The target was an SRCR domain-containing protein from an unclassified Streptomyces, possibly a single domain of it, and the binder was a nanobody.

Target sequence: MTESLPADVADVLAAVLNTDSPVHAALRRQVPHLSVRARCTCGCGTAYFELDTAEVAPAPADPGTVVAAEAQLVTEAGECPGKVLAFMEGGYLSWLEVCSWSDDIEVTLAAARHWIQPRS

Starting nanobody: QVQLVETGGGLVQPGGSLRLSCTASGFKRPIKLMTWYRQAPGKQRELVAVIRIELGFTNYTDSVRGRFTISRDNTKNMVYLQMNSLKPEDTAVYYCNVYGNDSWGQGTQVTVSS

Co-folded model of the target and the binder:
Amino acid sequence: MTESLPADVADVLAAVLNTDSPVHAALRRQVPHLSVRARCTCGCGTAYFELDTAEVAPAPADPGTVVAAEAQLVTEAGECPGKVLAFMEGGYLSWLEVCSWSDDIEVTLAAARHWIQPRS
Amino acid sequence: QVQLVETGGGLVQPGGSLRLSCTASGFKRPIKLMTWYRQAPGKQRELVAVIRIELGFTNYTDSVRGRFTISRDNTKNMVYLQMNSLKPEDTAVYYCNVYGNDSWGQGTQVTVSS
Repeated sequence: MTESLPADVADVLAAVLNTDSPVHAALRRQVPHLSVRARCTCGCGTAYFELDTAEVAPAPADPGTVVAAEAQLVTEAGECPGKVLAFMEGGYLSWLEVCSWSDDIEVTLAAARHWIQPRS
Repeated sequence: QVQLVETGGGLVQPGGSLRLSCTASGFKRPIKLMTWYRQAPGKQRELVAVIRIELGFTNYTDSVRGRFTISRDNTKNMVYLQMNSLKPEDTAVYYCNVYGNDSWGQGTQVTVSS
């Protein structure tokens, strides 16, 4: 059994895997099987995943590496200092990347939990 | 602020090779992720290759795996895409991106035709 995902990872994945598409539906089914095998050493919170592919089906997608989901980050002040990208490989979630381009605003995966606009 | 210049595109026959270069300037933060995307006429921009600067991990979309190689020069903040065994399906404008943001250069055209 995999351990529970850290809250920053779980919250961001839930926020970006939010459509009715067959790809997102398959990826949401993978989340309970996911564990974080590593984080970026820079402290940004980018998380690298591991899962047992025998336990869950792949998404219907290109077998290579693709961006499965993304969201721009919007602060309470309305600035867009970064983005999150969920990458998949062979139809399986592979890593969650935190991208940052602001000199003034620290962007981490923990902060991103609060800056992804809900779909309505 | 950040400027991206893609070079190295051109017209080439099937089976040929090209090497694309991306020069990034005007940035104040360490670059962590560098990517190549491409956009064919009438299609959406798609990921081609990605390199994570930490540990040098590289990943590719399936259609280019084994034919394309992404690499970088840390001292110059330059990224390369070596494209071998080119196919007509590789015809597109190729773009690099260094922060994941919506700042795109003009791109460089690659045309593969006999």

The site comprised strands bearing target Tyr48, Thr65, Lys83, Phe87, Trp95 and Glu97, and loops including Cys40 to Cys44 and Trp101 to Asp103. All structures and binding outcomes here were computed by a predictive model rather than measured. Each candidate carried substitutions in the nanobody, numbered sequentially, and was compared with its parent, the best design up to that point.

The first candidate combined Arg29Ile in CDR1 with Asn59Ser in CDR2. Arg29 had hydrogen-bonded to the backbone of target Ser102, and Asn59 had rested against target Thr65 and Trp95. The variant was predicted to bind about as well as the parent, which was retained. Ile29 lay against target Trp101 and Asp103, while Ser59 hydrogen-bonded to target Glu89 and the Met88 backbone, perhaps offsetting contacts lost elsewhere.

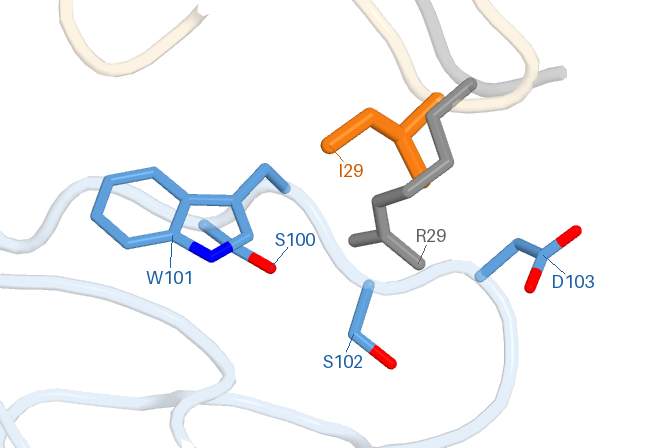
Arg29Ile beside target Trp101, Ser102 and Asp103, with the old side chain gray, the new one orange and target residues blue. Throughout, dashed lines are the polar contacts of just the one model drawn; only those that persist from model to model count as bonds in the text.

Arg52Lys altered a CDR2 residue that hydrogen-bonded to target Tyr48 and formed a salt bridge with target Glu97. In the model, it left the nanobody worse at binding. No reliable pose emerged, so the loss from this charge-preserving change went unexplained.

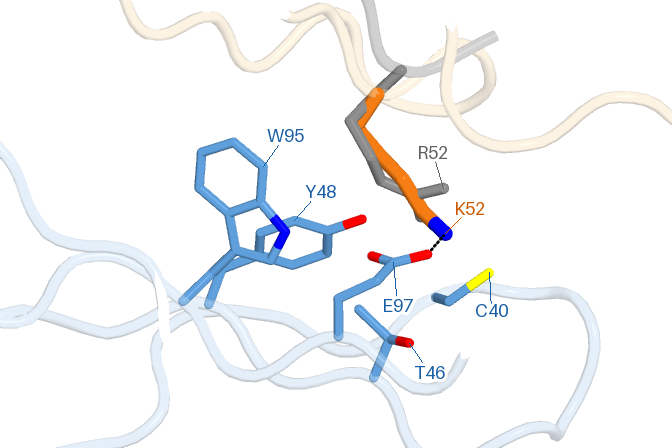
Arg52Lys near target Tyr48 and Glu97.

Asn59Ser was next paired with Gly100Leu in CDR3, where the glycine backbone had hydrogen-bonded to target Lys83. Together they rendered the nanobody far stickier in the prediction, and this candidate became the parent. Ser59 hydrogen-bonded to target Thr65, while Leu100 only grazed target Trp101. Binder Tyr99 now lay against target Lys83, and binder Arg29 gained a salt bridge to target Asp103. Leucine, being less flexible than glycine, may have steadied CDR3, although its contribution was not isolated.

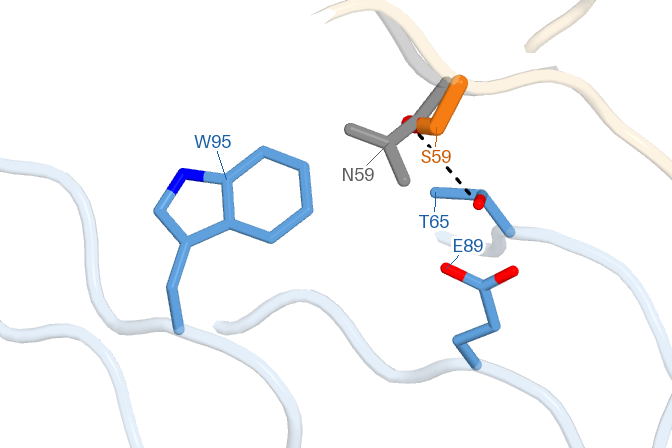
Asn59Ser near target Thr65, Glu89 and Trp95.

Arg29Lys, Leu33Gly and Leu100Asn together replaced the arginine engaging target Ser100 to Asp103, a CDR1 leucine resting on target Glu97, and the leucine near target Trp101. The variant was a far worse predicted binder than the parent. It had no dependable pose, and no single substitution could be blamed.

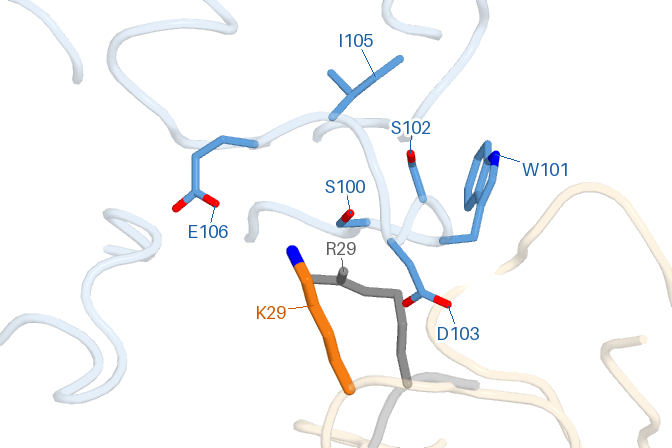
Arg29Lys beside target Ser100 to Asp103.

Arg29Lys was also combined with Arg52Met and Asn101Ser. The arginines had formed salt bridges with target Asp103 and Glu97, respectively, while Asn101 had brushed target Trp101. Modelled binding was much weaker. The pose shifted and both salt bridges disappeared, although binder Lys32 now paired with target Glu97. Uncharged Met52 still touched target Cys40 and Tyr48, but apparently could not replace the arginine's polar contacts.

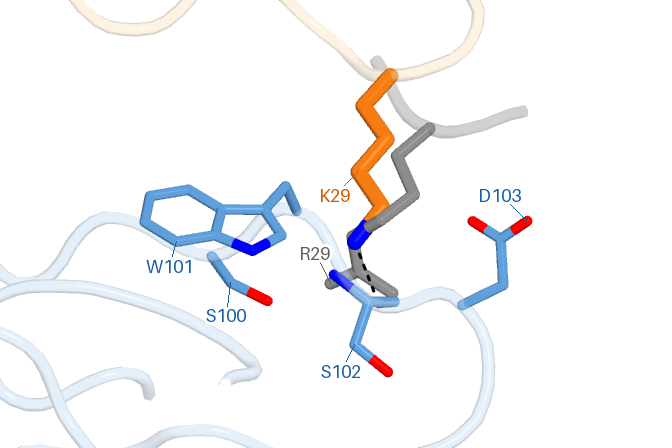
Arg29Lys near target Trp101, Ser102 and Asp103.

Arg29Ser, Tyr99Leu and Leu100Val changed both residues near target Trp101, along with the CDR3 tyrosine lying across target Lys83, Leu85 and Cys99. They made the nanobody far less sticky in the model. Ser29 made no lasting contact, Val100 remained marginal, and Leu99 retained only target Cys99, suggesting that the smaller side chains covered too little surface.

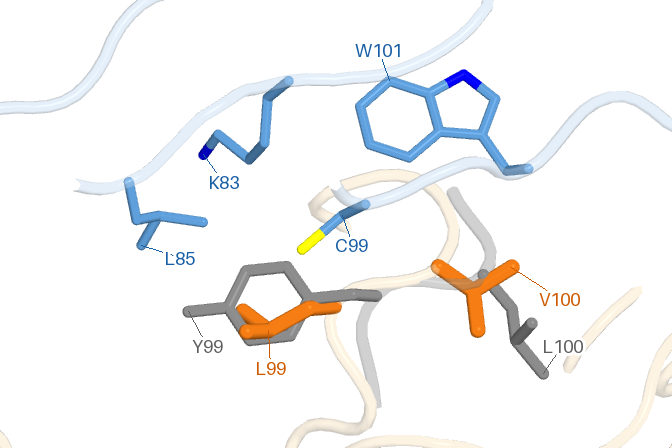
Tyr99Leu and Leu100Val near target Lys83, Leu85, Cys99 and Trp101.

Tyr99Leu was then joined by Asn101Gly, replacing the same tyrosine and the asparagine at the edge of target Trp101. This variant was predicted to bind far worse than the parent. Leu99 only skimmed target Leu85 and Cys99, and binder Arg29 lost part of its hold on the target loop. Losing the broad aromatic ring was a plausible cause, though glycine may also have loosened CDR3.

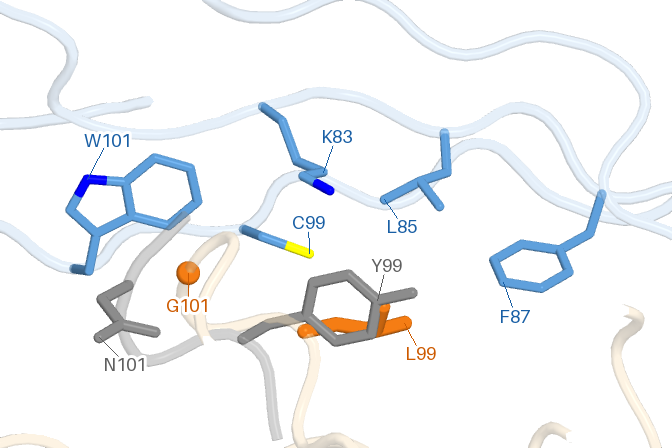
Tyr99Leu and Asn101Gly near target Lys83, Leu85, Cys99 and Trp101.

Ser59Arg, Tyr99Glu and Asn101Asp put charges at positions that had touched target Thr65, the Lys83 patch and Trp101, respectively. In the model, they left the nanobody much worse at binding. Arg59 lay against target Glu89 and Trp95 without the Thr65 hydrogen bond, and Asp101 rested on target Trp101. Glu99 made only faint contacts, probably because a carboxylate suited the largely nonpolar patch poorly.

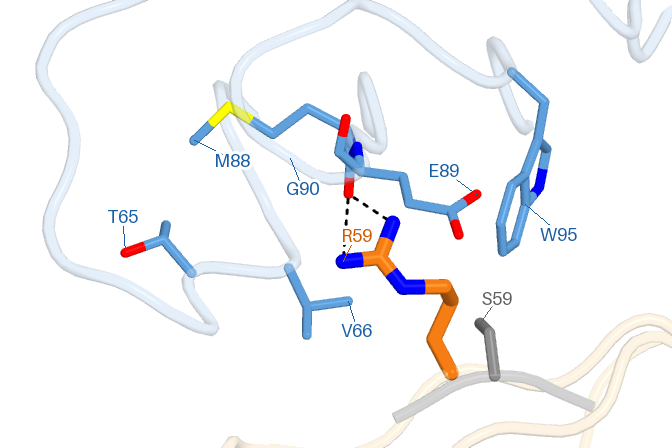
Ser59Arg near target Thr65, Glu89 and Trp95.

Arg29Glu, Phe57Tyr and Tyr99Gln altered the partner of target Asp103, a CDR2 ring resting on target Trp95, and the tyrosine over target Leu85. Predicted stickiness fell sharply. No credible pose was obtained, but repulsion between Glu29 and target Asp103 and loss of the Tyr99 ring were both possible causes.

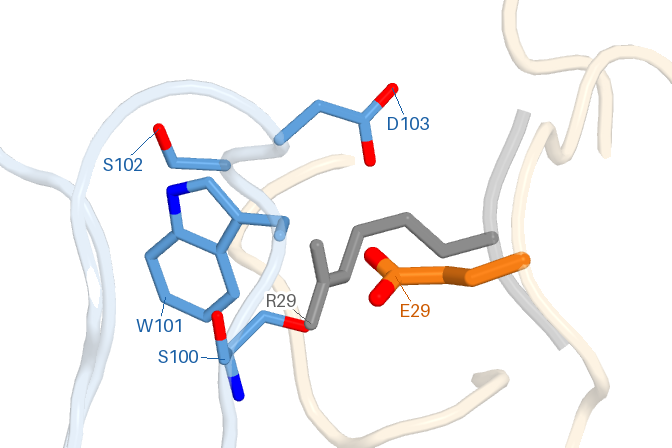
Arg29Glu beside target Ser100 to Asp103.

Arg52Trp replaced an arginine that by now touched target Cys40, Thr46, Tyr48 and Glu97. The variant was a far worse predicted binder than the parent and lacked a trustworthy pose. The rigid, uncharged indole could not form the salt bridge and may have been too bulky.

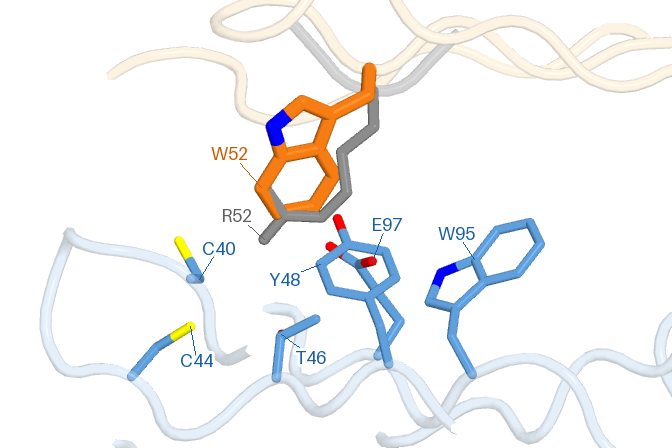
Arg52Trp, overlaid on the parent's pose, near target Thr46, Tyr48 and Glu97.

Val50Pro changed a CDR2 residue lying against target Trp95. It appeared to leave the nanobody worse at binding in the model. Pro50 kept that contact, but binder Asp62 came near the like-charged target Asp62, and binder Arg29 lost its hydrogen bond to the target Ser100 backbone. Proline, lacking an amide hydrogen, may have distorted the local backbone.

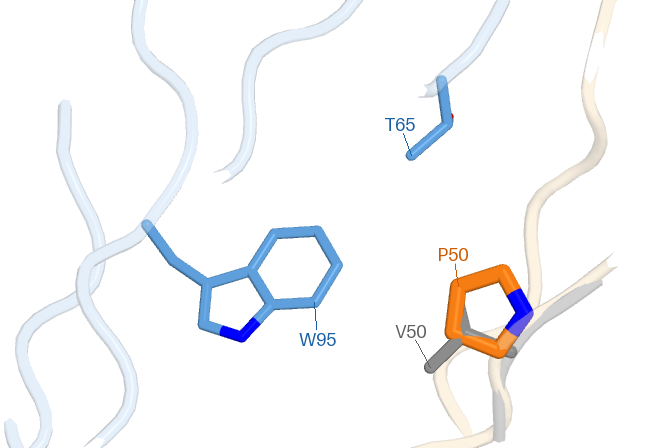
Val50Pro near target Thr65 and Trp95.

Arg52Glu and Asn101Ser reversed the charge facing target Glu97 and shortened the residue brushing target Trp101. The pair rendered the nanobody far less sticky in the prediction. The pose shifted, and Ser101 had no stable contact. Glu52 still hydrogen-bonded to target Tyr48 but sat near target Glu97, making repulsion a likely contributor.

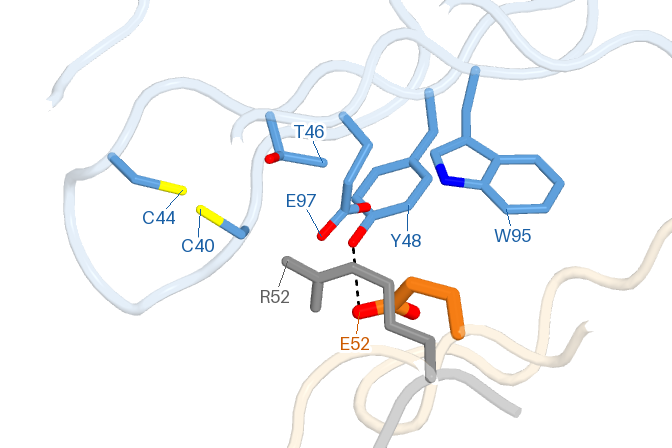
Arg52Glu near target Tyr48, Trp95 and Glu97.

Arg52Lys was tried again, now alongside the inherited Ser59 and Leu100, replacing the arginine that bonded to target Thr46, Tyr48 and Glu97. The variant was a better predicted binder and became the parent. Lys52 kept the salt bridge and still lay against target Tyr48, but lost the hydrogen bonds to Thr46 and Tyr48. These contacts did not explain the gain, and the contrast with the earlier result suggested that lysine's value depended on the surrounding sequence.

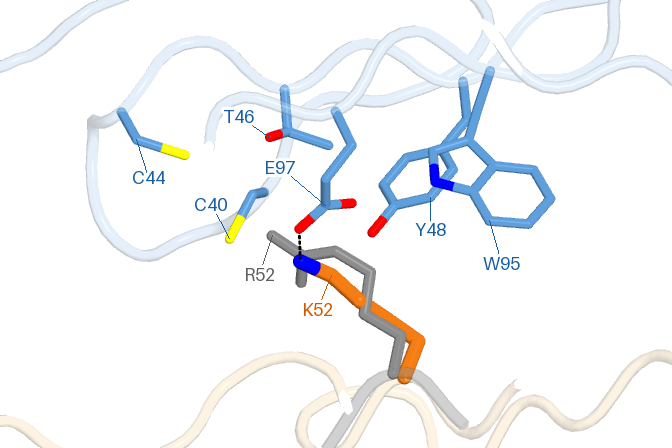
Arg52Lys among target Thr46, Tyr48 and Glu97.

Arg29Ile and Phe57Trp replaced the arginine on target Trp101 to Asp103 and the phenylalanine on target Trp95. In the model, they left binding essentially unchanged, and neither was kept. Ile29 retained only the Trp101 contact, while Trp57 spanned target Tyr48 and Trp95, so added aromatic contact may have balanced the lost polar bonds.

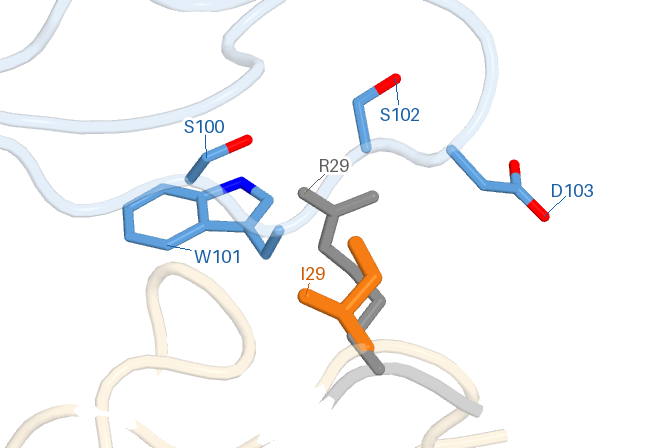
Arg29Ile beside target Trp101, Ser102 and Asp103.

Arg29Glu, Lys52Gly and Tyr99Ile removed the partners of target Asp103 and Glu97 and the ring over target Leu85. They made the nanobody far less sticky in the prediction. The pose could not be established, plausibly because several anchors were lost at once.

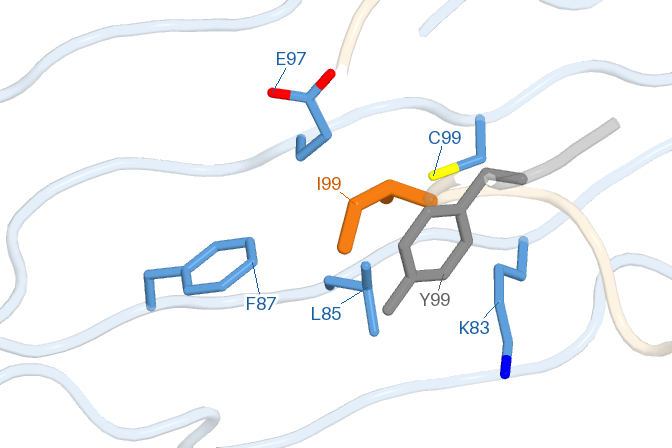
Tyr99Ile, overlaid on the parent's pose, near target Lys83, Leu85 and Cys99.

Leu33Val shortened the CDR1 residue resting on target Glu97. The variant was predicted to bind far worse than the parent. Val33 still touched that glutamate, but the binder's framework Leu47 lost target Thr65, Val67 and Phe87. The shorter, beta-branched side chain may have changed how the whole nanobody was seated.

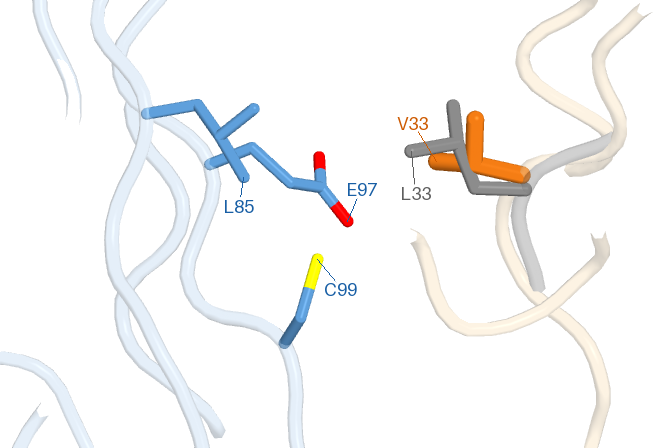
Leu33Val near target Leu85, Glu97 and Cys99.

Lys32Ile and Val50Tyr changed residues in light contact with the target, the former at Cys42, Cys44 and Val98 and the latter at Phe87 and Trp95. Modelled binding was much poorer, with no convincing pose. Tyrosine may have crowded the target's aromatic rings, although loss of the lysine could also have mattered.

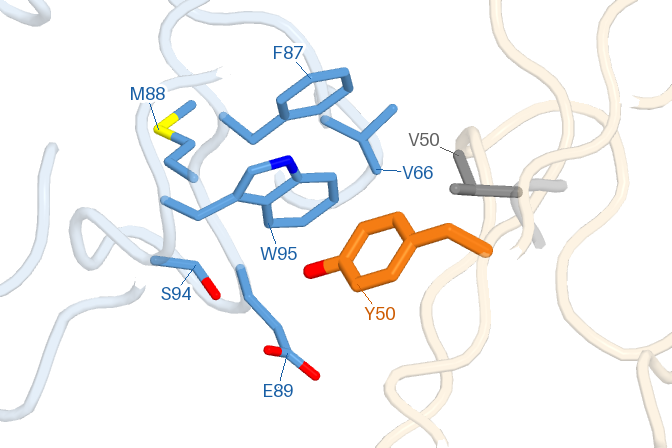
Val50Tyr near target Phe87 and Trp95.

Lys28Phe in CDR1 was combined with Phe57Trp and Thr58Ser in CDR2. Lys28 had grazed target Asp103, Phe57 had rested on target Trp95, and Thr58 had made no persistent contact. The substitutions rendered the nanobody stickier in the prediction and were kept. Trp57 stayed on target Trp95, while neither Phe28 nor Ser58 steadily touched the target. The larger ring may have helped, but the contacts did not establish the cause.

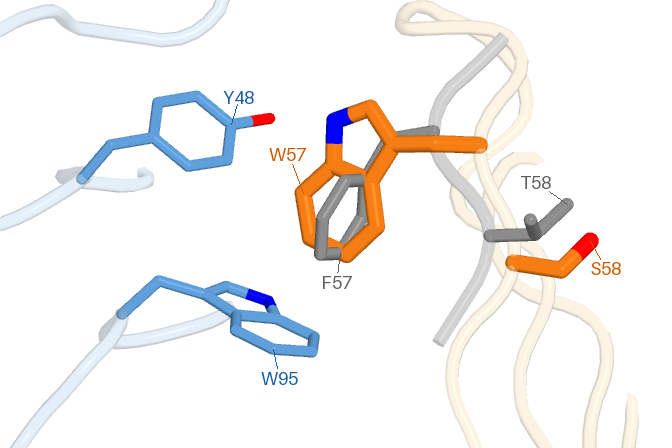
Phe57Trp and Thr58Ser near target Tyr48 and Trp95.

This last candidate was the best overall, with a confidently modelled interface and far better predicted binding than the starting nanobody. It carried Lys28Phe, Arg52Lys, Phe57Trp, Thr58Ser, Asn59Ser and Gly100Leu.

Final sequence: QVQLVETGGGLVQPGGSLRLSCTASGFFRPIKLMTWYRQAPGKQRELVAVIKIELGWSSYTDSVRGRFTISRDNTKNMVYLQMNSLKPEDTAVYYCNVYLNDSWGQGTQVTVSS

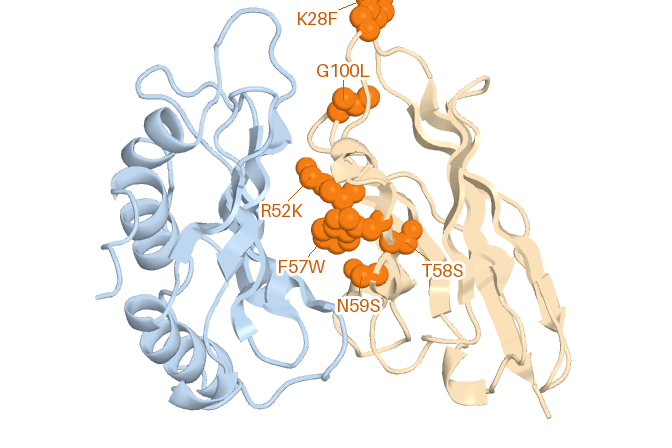
The final complex, with the target pale blue, the binder pale orange and side chains differing from the start as orange spheres.

The predictions favored a positive charge at binder position 52, facing target Glu97, with lysine preferred once Ser59 and Leu100 were present. They also favored Tyr99 across target Lys83, Leu85 and Cys99, an aromatic residue at 57 on target Trp95, and a small hydrogen-bonding serine at 59 beside target Thr65. Arg29 suited the target's Trp101 to Asp103 loop, although isoleucine was tolerated alongside other changes. Aliphatic Leu33, Leu47 and Val50 fitted the strand surface around target Phe87. Unvaried polar contacts completed the interface, linking binder Glu54, Tyr60, Arg65 and Asp102 to target Thr41, Thr65, Glu89 and Gln72, respectively.

Single substitutions argued against tryptophan at binder position 52, proline at 50 and valine at 33. Combined substitutions argued, less directly, against acidic residues at 29 or 52, tyrosine at 50 and loss of the aromatic ring at 99.